# Shaping a nanobody against heat shock protein 15

Target, heat shock protein 15 from Pseudomonadota: MSDSVRLDKWLWAARFFKTRQLAKKAVEGGKVHYDGARAKTSKLVEMDALIRVPQGFDVFEVRVTGISGQRRGAPEARKLYAETPESIERREREVEARRLSQQVMQHPLKRPDKKQRREIKNFQRNQGE

Starting nanobody: EVQLVESGGGVVQPGGSLRLSCAASGFTISDAAMYWYRQAAGIERELIASINFNGNTSYVDSVKGRFTISRDNSENTMYLQMNSLRAEDTGLYYCAAVVLPGSSGSIRSSKAYWGQGTLVTVSS

The two are predicted to dock like this:
């Protein structure tokens, strides 16, 4: 049985954010999408809604499988949503893309070709990479 | 090893019916969110139906009332009953699963598994 729950409260209850204030800031900042559109802070959560929420470098896209404004332990919070297969695939591709980018930034001087060395000089590089 | 094997695709006339099956191994389907996707030629794969670990179902508007997702936990198999088929339903149909973490609470450890697809052709 569901009561109305605001999106920021639901995000906090589902443990996407440590505090409700952080969840509210994310919604107000336009970082959270609800059914494909930027979410409004007044949005009430519905079953089966598609919510896209950033978490650091990751973006999670989940479907609502439970509605609660109570923040319980992690096993109970996991019952509020299910991540979509597309979200998992996208996250895995993005993690791999970041790994390859970091690998280039960290090791460009060991065995880069001549062209790569010039491109690295054009981008500010860190020492000790 | 996790596997999803679709079957039941074929050629059917408009207005006809097909039942697709997705047999799962390597996990228990009641511990997963299960999905049907389709991919028509030249279009990105689209979600058409889902059944969550708690049994709740969802459908896109274009298939509501015509398609029914279900599962049989004793056979570890998900189904898609497709009725009143139309030419625009032609495409590759895939099943997918997102398996819940065990005692871990981390969403980052979730994995998606995909079947190889079964072709449905609706033509007169």

The site combines a helical stretch around target Pro85 and Ile88, the surface near Thr65 and Lys79, and the aromatic residues Phe16, Phe60 and Tyr81. The nanobody meets it with its binding loops (CDR1, CDR2 and CDR3) and part of its framework. Numbering is sequential along each chain. All structures and outcomes here are computed predictions, untested by experiment.

## 1. A96W

Problem: Does A96W help or hurt binding?

Solution: It hurts predicted binding badly. Ala96, at the base of CDR3, only grazes target Pro85, and with tryptophan there the binder cannot be placed reliably. There may be too little room for the large ring.

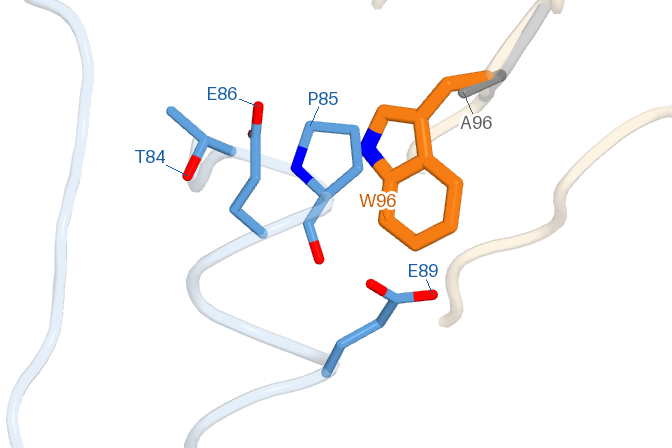
A96W overlaid on the earlier pose, with the old side chain gray, the new one orange, and target Thr84, Pro85, Glu86 and Glu89 blue. These views use one predicted model apiece and draw its polar contacts as dashes; only those that persist from model to model count as bonds in the text.

## 2. V98S

Problem: How would binding shift with V98S?

Solution: It is predicted to strengthen, making this the best design so far. In CDR3, Val98 rests against target Pro85 and Ile88, whereas serine hydrogen-bonds to the backbone of target Glu83. Satisfying that polar group seems worth more than valine's nonpolar contact.

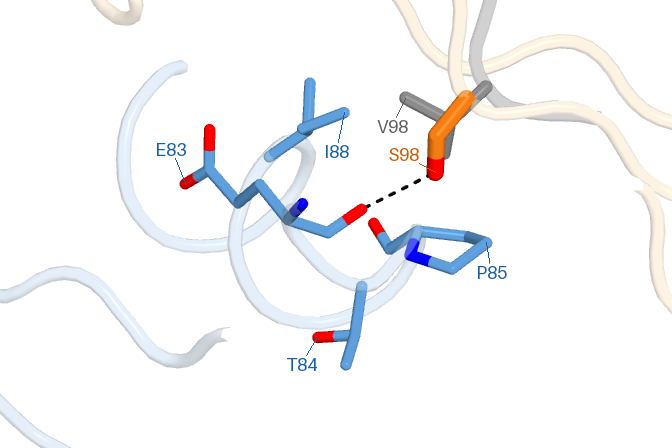
V98S beside target Glu83, Pro85 and Ile88.

## 3. S98G+S103T

Problem: Does the nanobody bind better with S98G+S103T?

Solution: No, modelled binding is far worse. Glycine lacks the hydroxyl that bonds to target Glu83, and the CDR3 backbone at positions 102 and 103 loses its hydrogen bonds to target Arg78. Binder Asn54 also loses its bond to target Thr65. Either change could be responsible.

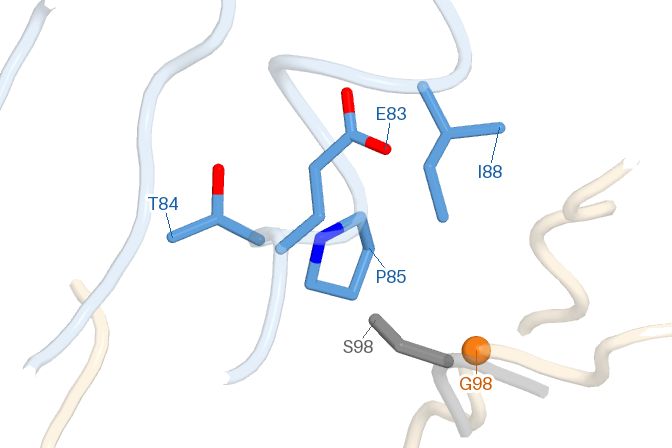
S98G beside target Glu83, Pro85 and Ile88.

## 4. I107L+S110R

Problem: Does I107L+S110R reduce affinity?

Solution: Yes, predicted affinity falls sharply. In CDR3, Ile107 lies against target Phe16, Phe60 and Tyr81, and Ser110 against target Ile88. The mutant has no dependable binding arrangement. A long, charged arginine may fit poorly beside Ile88, though leucine's different branching could also matter.

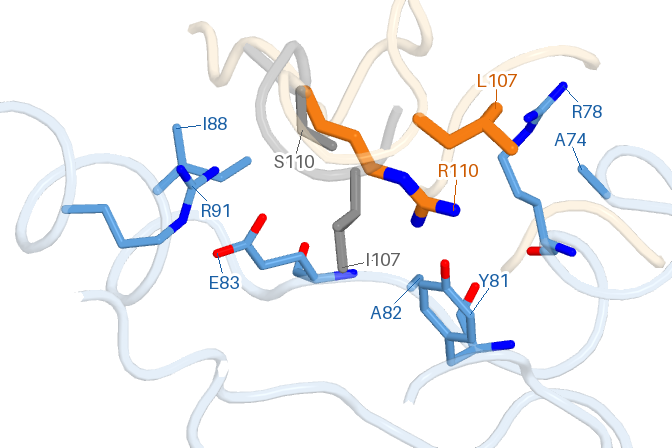
I107L+S110R overlaid on the earlier pose, near target Arg78, Tyr81, Ile88 and Arg91.

## 5. N52D+I107R+S110T

Problem: Is the N52D+I107R+S110T mutant a weaker or stronger partner?

Solution: Stronger, by prediction, and it becomes the best design so far. Binder Arg107 keeps contact with target Phe16 and Phe60 while hydrogen-bonding to Tyr81 and the Arg15 backbone. Arginine plausibly suits this patch because it can lie against rings and donate hydrogen bonds at its tip.

Binder Asp52, in CDR2, and Thr110 preserve the contacts with target Thr65 and Ile88, respectively. Elsewhere in CDR2, Asn54 gains a bond to the target backbone at Lys79, and Asn56 at Thr65. No single change can claim the improvement.

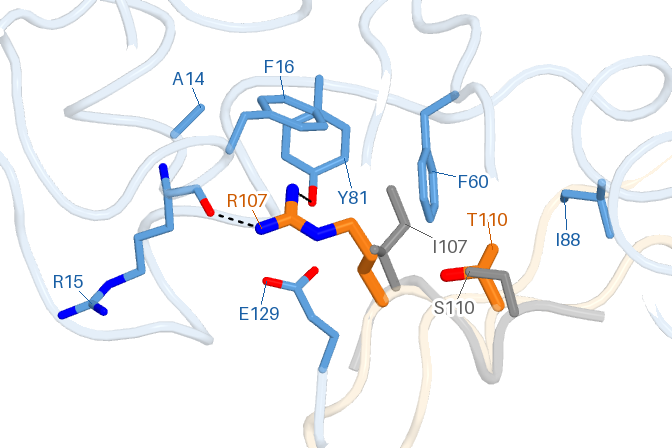
I107R+S110T with target Arg15, Phe16, Phe60, Tyr81 and Ile88.

## 6. P101V+G105T+R107N

Problem: Does P101V+G105T+R107N weaken the interaction?

Solution: Yes, the computed interaction weakens. Target Arg78 loses its packing with binder Pro101 and its hydrogen bond to the Gly105 backbone. The shorter Asn107 still bonds to target Tyr81 but no longer reaches Arg15, Phe16 or Phe60. Binder Arg108 also loses its salt bridge to target Asp58, so the cost may be spread across CDR3.

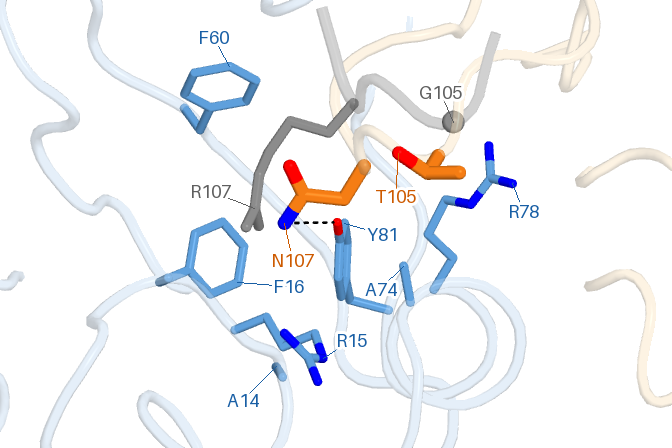
G105T+R107N with target Phe16, Phe60, Ala74, Arg78 and Tyr81.

## 7. F53Q+S103G

Problem: Does F53Q+S103G help or hurt binding?

Solution: It helps predicted binding, and both changes join the best design so far. In CDR2, Phe53 leans on target Lys79 and Ala82. Glutamine instead hydrogen-bonds to target Thr65 and the backbones of Arg78 and Tyr81, suggesting that an amide suits this polar surface.

Binder position 103 has no persistent target contact before or after. Still, Leu100 replaces Pro101 against target Arg78, so the glycine may contribute by letting CDR3 settle differently.

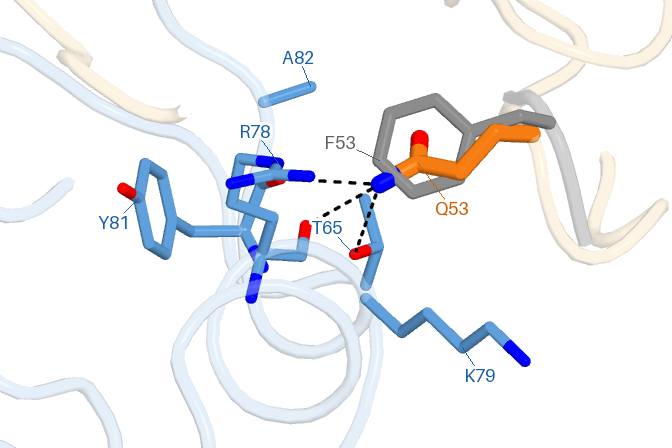
F53Q among target Thr65, Arg78, Lys79, Tyr81 and Ala82.

## 8. K111I

Problem: How would binding shift with K111I?

Solution: It is expected to weaken greatly. Lys111 in CDR3 forms a salt bridge with target Glu92. Isoleucine has no charge to offer, which may be why no convincing complex emerges.

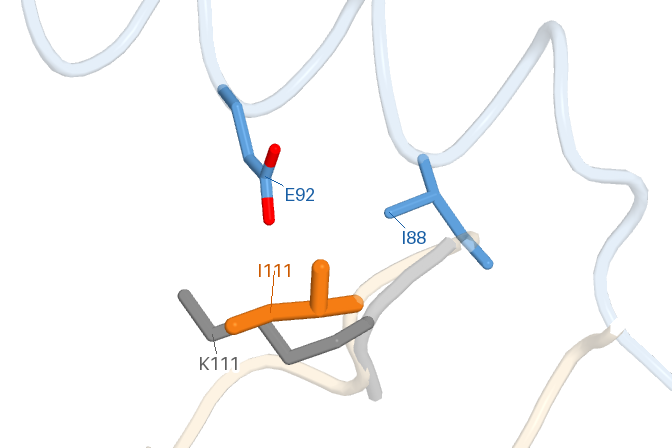
K111I overlaid on the earlier pose, beside target Ile88 and Glu92.

## 9. D52G

Problem: Does the nanobody bind better with D52G?

Solution: No, predicted binding is worse. Binder Asp52 sits against target Thr65, which glycine hardly reaches. Its neighbours Asn54, Asn56 and Ser58 lose hydrogen bonds to target Lys79, Thr65 and Asp48, respectively, although Asn56 picks up Asp48. A side chain at 52 may help hold CDR2 in shape.

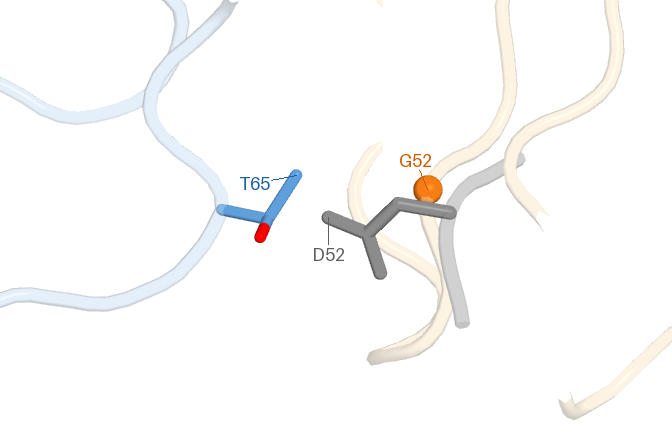
D52G beside target Thr65.

## 10. N54I

Problem: Does N54I reduce affinity?

Solution: Yes, computed affinity drops steeply. Asn54 in CDR2 hydrogen-bonds to the target backbone at Thr65 and Lys79. Isoleucine's side chain cannot make those bonds, a likely reason the binder's placement becomes uncertain.

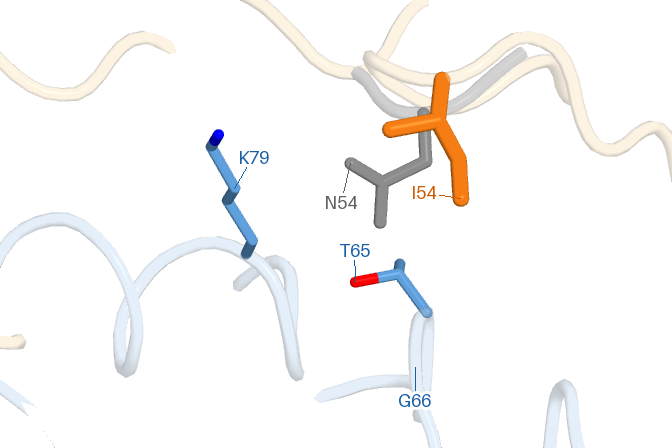
N54I overlaid on the earlier pose, near target Thr65, Gly66 and Lys79.

## 11. Q53L+L100D

Problem: Is the Q53L+L100D mutant a weaker or stronger partner?

Solution: Much weaker, the prediction says. Binder Leu53 gives up glutamine's hydrogen bonds to target Thr65, Arg78 and Tyr81, and nearby Asn54 and Asn56 lose bonds too. In CDR3, Asp100 loses leucine's contact with target Arg78 and forms no lasting salt bridge in return. Opposite charges alone do not guarantee a pairing, and either change could explain the decline.

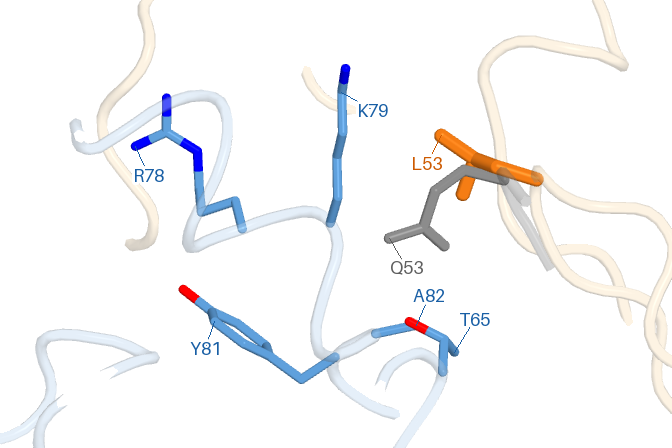
Q53L among target Thr65, Arg78 and Tyr81.

## 12. A33Y+R107M

Problem: Does A33Y+R107M weaken the interaction?

Solution: Yes, the modelled interaction is far weaker. In CDR1, Ala33 only brushes target Ala82. Tyrosine reaches target Thr65 and Ala82 and bonds to the backbones of Arg78 and Tyr81, but binder Gln53 loses its bonds there, suggesting competition. Met107 retains the target's aromatic patch while forfeiting arginine's hydrogen bonds to Ala14, Arg15, Gln55 and Tyr81. The two effects cannot be separated.

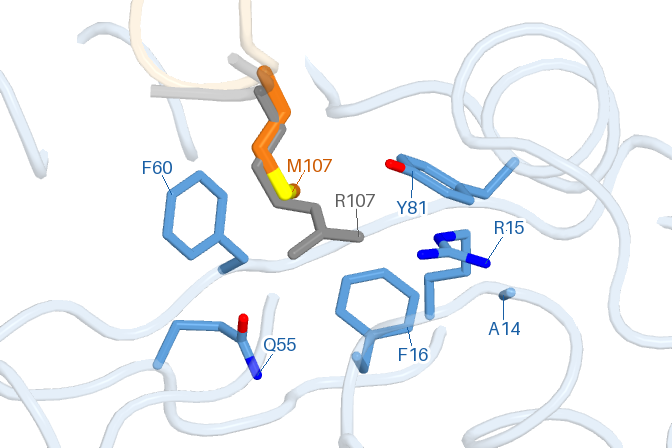
R107M among target Ala14, Arg15, Phe16, Gln55, Phe60 and Tyr81.

## 13. S98R

Problem: Does S98R help or hurt binding?

Solution: It is predicted to hurt severely. Binder Ser98 bonds to the backbone of target Glu83, while the arginine mutant finds no reliable fit. Arginine can also donate hydrogen bonds, so its bulk or charge is the likelier obstacle.

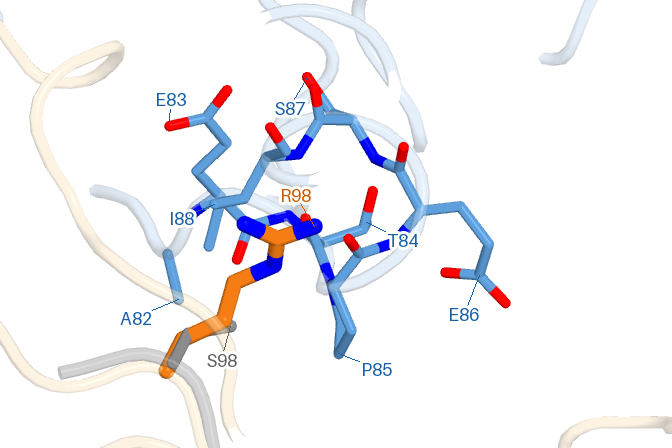
S98R overlaid on the earlier pose, near target Glu83, Pro85 and Ile88.

## 14. S58Y+T110N+K111H

Problem: How would binding shift with S58Y+T110N+K111H?

Solution: Predicted binding weakens greatly. Beforehand, binder Ser58 hydrogen-bonds to target Asp48, Thr110 touches target Ile88, and Lys111 pairs with target Glu92. The mutant's position is too uncertain to assign contacts. Histidine, shorter and mostly neutral, is probably a poor substitute for lysine, but the other changes may share the blame.

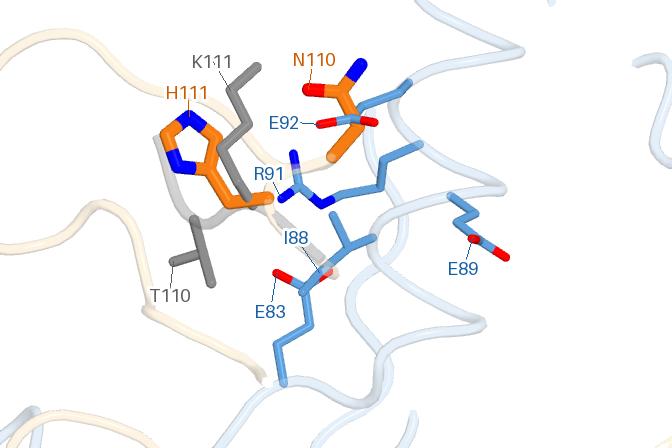
T110N+K111H overlaid on the earlier pose, near target Ile88, Arg91 and Glu92.

## 15. K111Y

Problem: Does the nanobody bind better with K111Y?

Solution: No, computed binding is far worse. Binder Lys111's salt bridge disappears, and tyrosine only skims target Ile88 and Glu92. As with isoleucine, the missing positive charge is the likely cause.

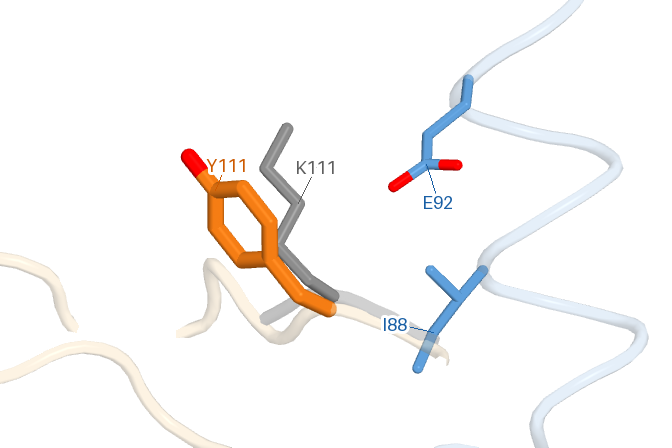
K111Y beside target Ile88 and Glu92.

## What this target wants

The best design overall is mutant 7, which carries N52D+F53Q+V98S+S103G+I107R+S110T. It is predicted to bind far better than the start, with a confidently modelled interface.

Final nanobody: EVQLVESGGGVVQPGGSLRLSCAASGFTISDAAMYWYRQAAGIERELIASIDQNGNTSYVDSVKGRFTISRDNSENTMYLQMNSLRAEDTGLYYCAASVLPGGSGSRRSTKAYWGQGTLVTVSS

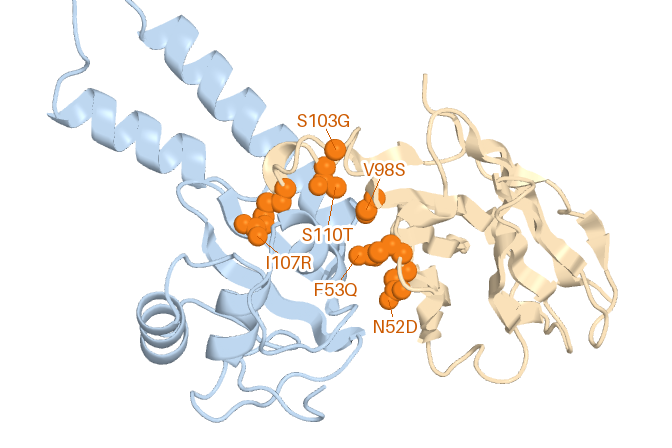
The final complex, with the target pale blue, the binder pale orange and side chains that differ from the start as orange spheres.

The predictions favor polar side chains that reach the target's backbone. Single changes support a small hydroxyl at binder position 98 and an amide at 54. They also support lysine at 111, opposite target Glu92, and keeping a side chain at 52. Binder Gln53 and Arg107 fit the hydrogen-bonding theme, with arginine also covering the aromatic patch, though each was only tested alongside other changes.

Around these, binder Tyr35, Tyr37, Thr110, Ala112 and Trp114 cover the target helix from Pro85 to Glu89. Binder Leu100 and the Gly105 backbone hold target Arg78, and Arg108 pairs with target Asp58. None of these positions was tested alone.

The predictions argue against bulky residues at binder positions 96 and 98, glycine at 52, uncharged replacements at 111, and nonpolar side chains in place of those that hydrogen-bond to the target's backbone.